Student: How does this 88-residue minibinder sit on its target, RNA polymerase subunit sigma-70 from Planctomycetia?

Target: MNRHDEFENAISAHWADIVRLGILMFADETEAEEVAQQTFFKAYTAWDSFEGRASVRTWLFRIAVNVCRRNLTTRKRFQGERLEHQIELAHPETDPREIQMQEKVRQALEQVAPPHRLILTLFCIEGMKHQEIAKIFDVPEGTVWSRLHKAKQELKKAFHTIED

Starting binder: MSEEEKRKSVLDEVDLDIALNALIYAMYNDDDEEQLKKPKELRKIKDPRELLIKIYENTLERLEKNLEDEHTRETAEEFKEILKELKK

Here is the predicted structure of the unmutated complex.
Amino acid sequence: MNRHDEFENAISAHWADIVRLGILMFADETEAEEVAQQTFFKAYTAWDSFEGRASVRTWLFRIAVNVCRRNLTTRKRFQGERLEHQIELAHPETDPREIQMQEKVRQALEQVAPPHRLILTLFCIEGMKHQEIAKIFDVPEGTVWSRLHKAKQELKKAFHTIED
Amino acid sequence: MSEEEKRKSVLDEVDLDIALNALIYAMYNDDDEEQLKKPKELRKIKDPRELLIKIYENTLERLEKNLEDEHTRETAEEFKEILKELKK
């Protein structure tokens, strides 16, 4: 398989996961798609130098996390867009109680500090092991353990303060 | 893009509701190794209804280990009601 075909396969396999990361970080479908576009543009320009020391998935998420971090430094967009661009979370046929629970979790996640949102997404949703996350953040694995513990506590606290 | 097409695009991201429910499970799970195993098992479930049932069952199991907390007790009761509806 040539390098072009390998890259196209990486896009097909991981695009939706990167968009989901963006949605969970920014609560805006447009911003999330921009995160994915920026991630794969950067991945394309670095594709020939990728030596496979990590999986393609881990490597792509490293790029995506850095894109998210960069975009978070322009947080002014986040404040206005959060109020204007609510994402439809529920399929119309979903039980109203499920919709309320999912919305409560989404609101709680938005109250969690952005570095903790990133680690929650990578571990709880994307199923990455602590050592993979450590490589993505360039921190010791022990730091990942402690940050994940704090992130879960922060999410739980926020979740319990939101009215039904 | 029309409003209906925009909604279909969000619905094509079918994993978002599963992702949010996985966060609920994570809030009440102290065992990181067990939590890593659950996503792999859940990926084998193709039926969305069965998948949601499994997520809520797993989370309820963790909630019931800590019923001393009033918020945990309230959340467990909500999950029981959701499970009753899903299993009809």

Tutor: Its second helix lays L20, L23, I24 and M27 across a largely nonpolar target surface including V105, L109 and L155. Helix 3 meets target F123 and K152, while helices 4 and 5 border target E98 and M101. Structures and outcomes here come from comparing computed models, not from measurements.

Student: Does binding rise after P39L/E74K, in helices 3 and 5, where neither residue steadily touches the target?

Tutor: Yes, predicted binding rises sharply, making this the parent sequence. L39 grazes target residues F123 through G127, and K74 grazes target E163. Added nonpolar surface or complementary charge may help, but such light contacts hardly explain the gain.

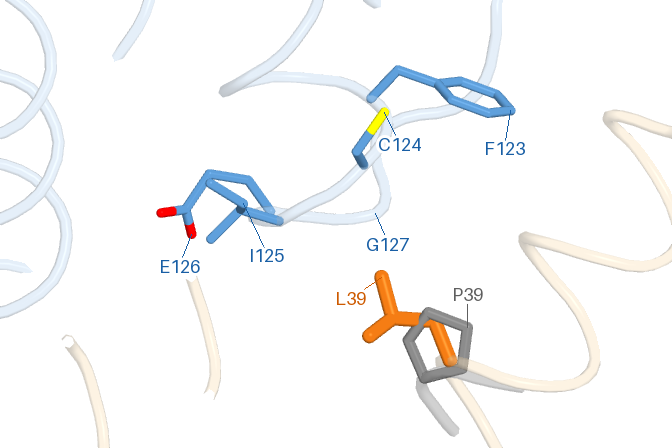
P39L beside target F123 through G127, with the old side chain gray, the new orange and the target blue. Throughout, dashed lines are the polar contacts of just the one model drawn; the text counts only contacts that most of the models share.

Student: Is E13K/N29V an upgrade? E13 in helix 1 brushes target H91, and loop residue N29 makes a backbone hydrogen bond to target K152.

Tutor: No, it's a predicted downgrade. V29 keeps that bond and K13 has no steady partner, so the contacts leave the cause unclear.

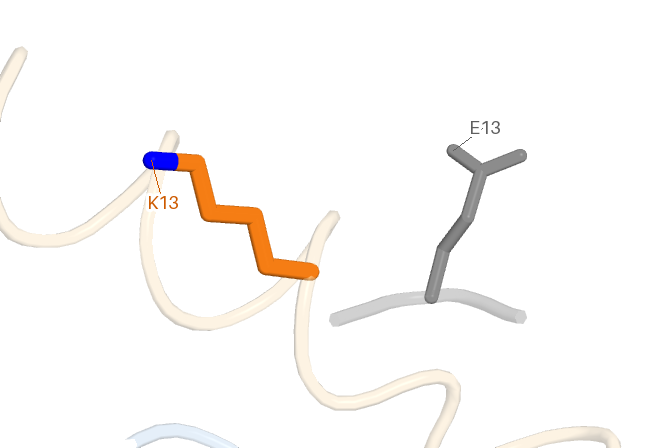
E13K, with the old binder laid onto the new pose.

Student: Does N29E/L39D/K74H gain or lose affinity? Those positions meet target K152, the F123 stretch and E163, respectively.

Tutor: It loses much of its predicted affinity, and its placement becomes uncertain. Aspartate near target E126 might be repelled, though any of the mutations could contribute.

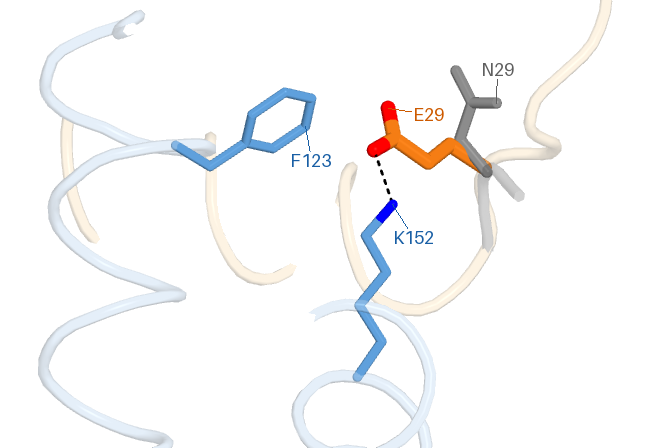
N29E with target F123 and K152.

Student: Would D32L/E81K hurt the grip? D32 in helix 3 hydrogen-bonds to target H130 and salt-bridges target K152; E81 in helix 5 touches target R97.

Tutor: Yes, modelled binding weakens greatly. K81 still meets target R97, and L32 rests against target F123 and W145, but both polar links vanish. Packing probably cannot replace them.

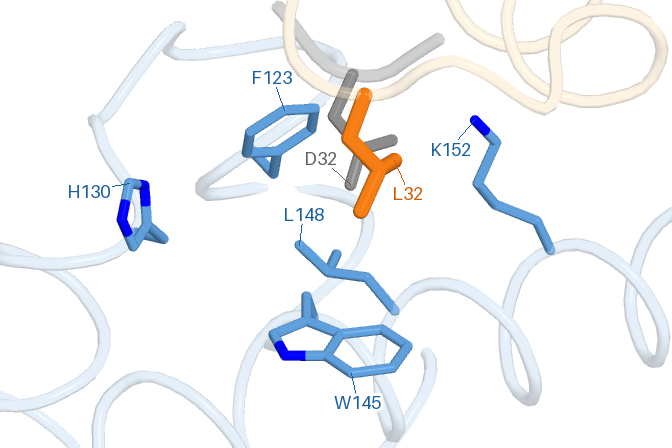
D32L among target F123, H130, W145 and K152.

Student: Might L16V/L23R/E78R bind more poorly? L16 touches target I23, L23 nestles among target V105, L109 and L155, and E78 meets target M101.

Tutor: Yes, far poorer binding is expected, with no reliable pose. Burying arginine's charge in the greasy patch around binder position 23 is a plausible cause, though it isn't isolated.

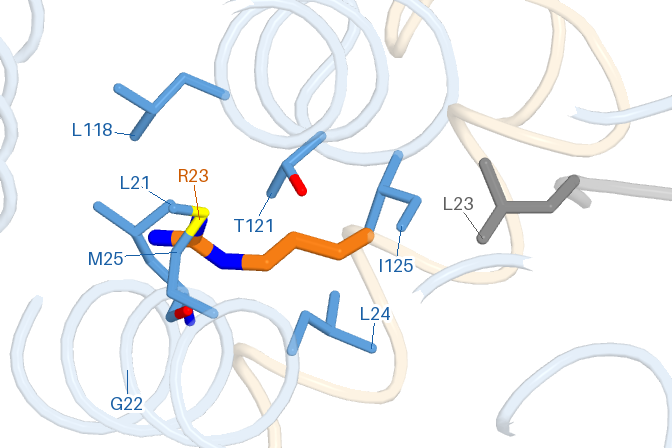
L23R laid onto the earlier pose, with target L24, M25, T121 and I125.

Student: Does binding rise with D15A/L23V? Loop residue D15 skims target R20, and L23 occupies that same patch.

Tutor: No, predicted binding falls. A15 still skims target R20, but V23 loses target L109, C124 and L155, and binder L20 loses target Q102. Valine seems too short to fill the space.

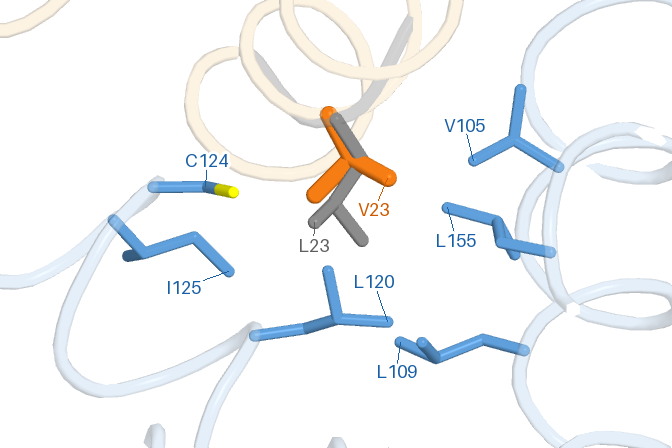
L23V among target V105, L109, C124, I125 and L155.

Student: Is D17Y/D32Y an upgrade? D17 in helix 2 lies against target Q102, and D32 holds target H130 and K152.

Tutor: No, it's a large predicted downgrade. Y17 adds target A90, while Y32 packs much as leucine does, without the polar links. Both rounds that replace D32 suggest its small, charged side chain matters, although each carries another mutation.

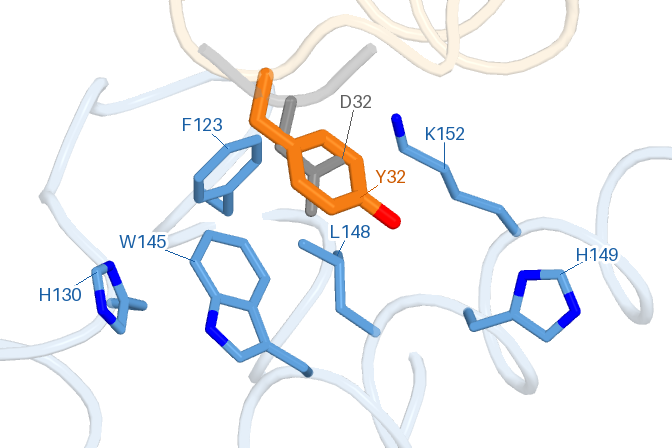
D32Y among target F123, H130, W145 and K152.

Student: Does M27Q/Y28Q/E78K gain or lose affinity? M27 contacts target L155, K156 and F159, Y28 hydrogen-bonds to target H160, and E78 touches target M101.

Tutor: Computed affinity drops steeply, leaving no trustworthy placement. Polar glutamines may cover this nonpolar surface poorly, but the charge reversal could also matter.

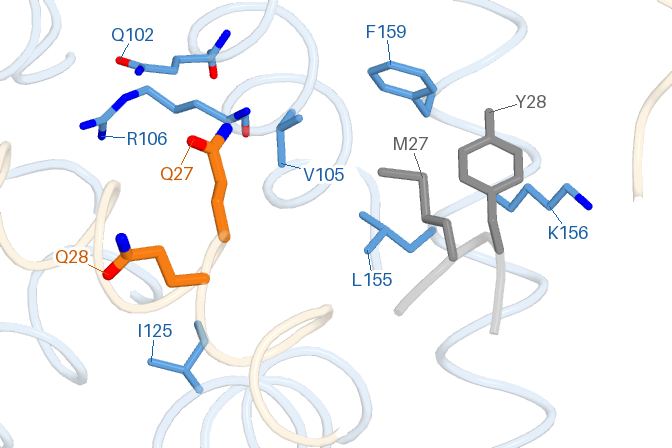
M27Q/Y28Q laid onto the earlier pose, with target V105, L155, K156 and F159.

Student: Would L20R/L52I hurt the grip? L20 rests on target I87, Q102, V105 and R106; L52 in helix 4 grazes target E98.

Tutor: No, binding is predicted to hold steady, and the parent sequence stays. Binder R20 keeps target V105 and R106, perhaps through its long carbon stem. I52 still grazes target E98, and binder N21 gains a hydrogen bond to target Q102.

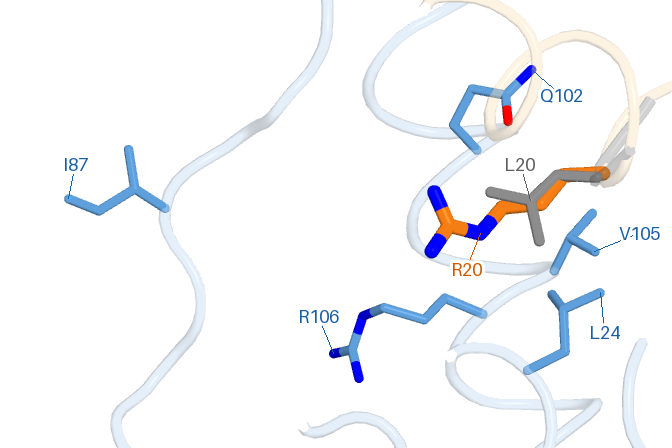
L20R with target I87, Q102, V105 and R106.

Student: Might A22Y/Y28E bind more poorly? In helix 2, A22 skims target C124, while Y28 leans on target K156 and bonds to target H160.

Tutor: Yes, much poorer binding is expected. Y22 only brushes target I125, E28 has no lasting partner, and the binder shifts, separating D32 from target W145 and I82 from target E98. Losing the ring at 28 or adding bulk at 22 could be responsible.

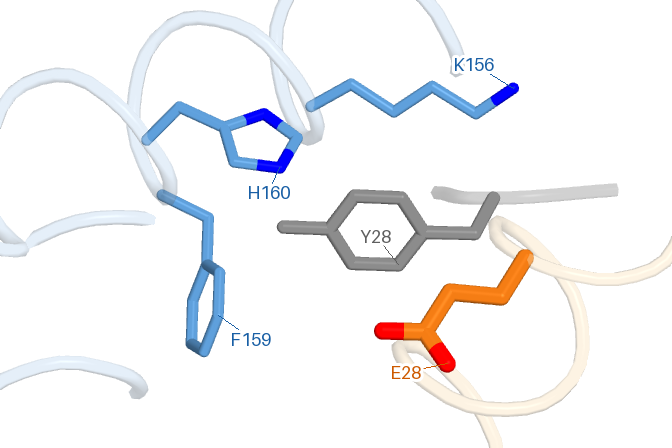
Y28E beside target K156, F159 and H160.

Student: Does binding rise after L11M/L20M? It changes L20 again, plus L11 in helix 1, which brushes target I23, E29 and Q86.

Tutor: No, predicted binding stays flat, so neither is kept. M11 loses those light contacts, while M20 retains target Q102, V105 and R106. Position 20 apparently accepts various long side chains.

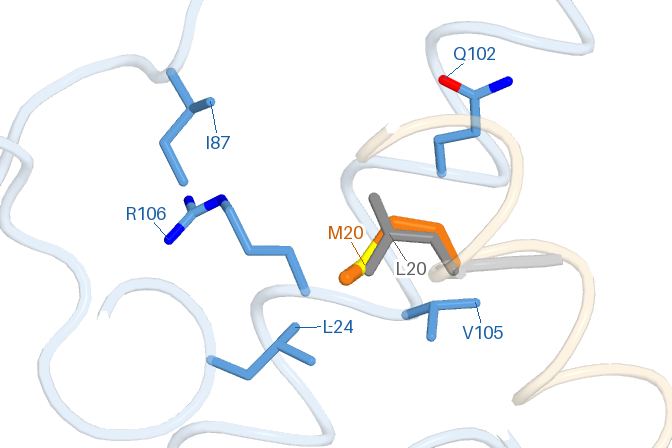
L20M with target I87, Q102, V105 and R106.

Student: Is E13G/E78D/E85D an upgrade? E13 skims target H91, while E78 and E85 in helix 5 lie against target M101 and D95.

Tutor: No, it's a predicted sideways move, and the parent sequence stands. G13 grazes target A16 and R20, and D78 keeps target M101. D85 salt-bridges target R97 but sits near the negative target D95, so attraction and repulsion may cancel.

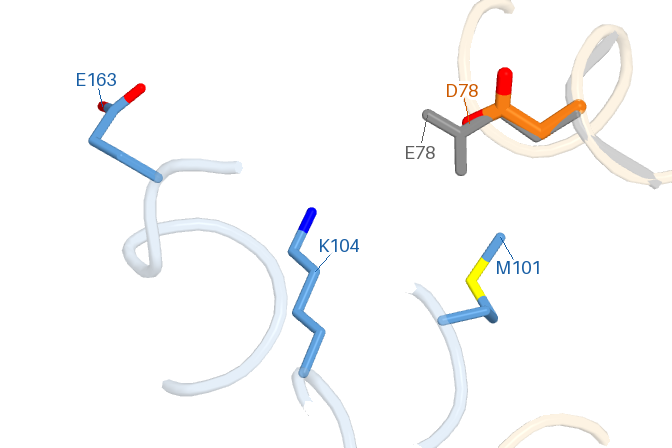
E78D with target M101, K104 and E163.

Student: Does D15N/D17G gain or lose affinity? D15 lightly touches target R20, and D17 rests against target Q102.

Tutor: Neither; modelled affinity is about unchanged, and the variant isn't carried forward. N15 and G17 just reach the same partners, and binder E85 gains a salt bridge to target R97. Both aspartates seem dispensable.

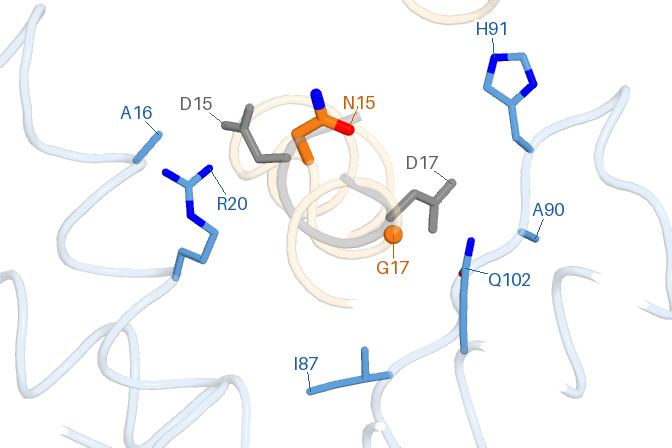
D15N/D17G with target R20, A90 and Q102.

Student: Would D17G/L52R hurt the grip? D17 meets target Q102, and L52 only grazes target E98.

Tutor: No, predicted binding improves, and this becomes the parent sequence. R52 salt-bridges target E98, G17 skims target Q102, and binder L20 picks up target L89. Since D17G brings no gain alongside D15N, the likely source is the new charge pair, which neither leucine nor isoleucine can form.

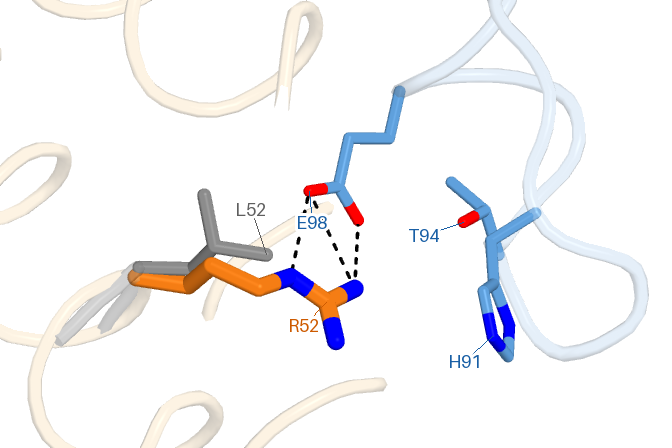
L52R with target H91, T94 and E98.

Student: Might A22V/Y28F/F79L bind more poorly? A22 brushes target C124, Y28 engages target K156 and H160, and F79 in helix 5 touches target M101.

Tutor: No, better binding is expected, so these mutations are kept. V22 and L79 retain their partners, while F28 gives up the hydrogen bond and lies across target K156, F159 and H160. Binder N21 and the A26 backbone gain hydrogen bonds to target Q102 and K152, respectively, though L23 loses target I125. Broader ring packing may help, but the credit can't be divided.

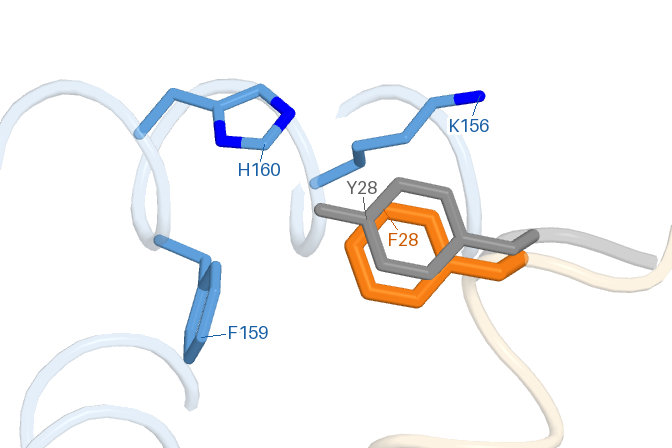
Y28F beside target K156, F159 and H160.

Student: Which design comes out best overall?

Tutor: The one carrying D17G/A22V/Y28F/P39L/L52R/E74K/F79L. It is predicted to bind far better than the start, with a confidently modelled interface.

Final binder: MSEEEKRKSVLDEVDLGIALNVLIYAMFNDDDEEQLKKLKELRKIKDPRELRIKIYENTLERLEKNLEDEHTRKTAEELKEILKELKK

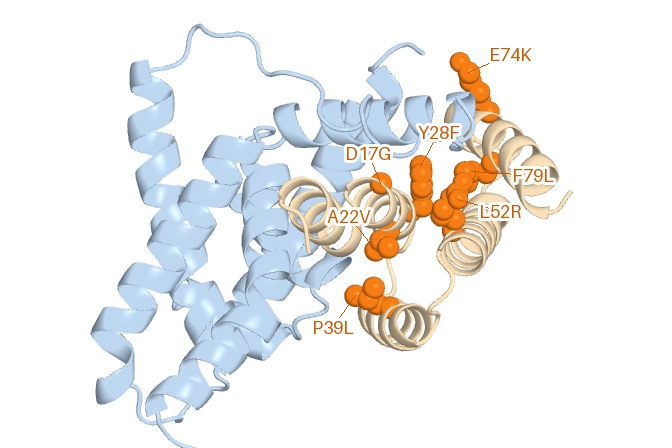
The final complex, with the target pale blue, the binder pale orange and side chains that differ from the start as orange spheres.

Student: What does this target want from a binder?

Tutor: The predictions favor a nonpolar face on helix 2: leucine at 23 against target V105, L109 and L155, methionine at 27 and an aromatic ring at 28 near target F159, and a long side chain at 20. Around that face they favor aspartate at 32 for target H130 and K152, and arginine at 52 for target E98. Leucine at 39 and lysine at 74 are favored as a pair, with K74 salt-bridging target D164 in the final model. Although these readings come from combined mutations, they argue against a short or charged residue at 23, polar replacements at 27 and 28, and bulky uncharged side chains at 32.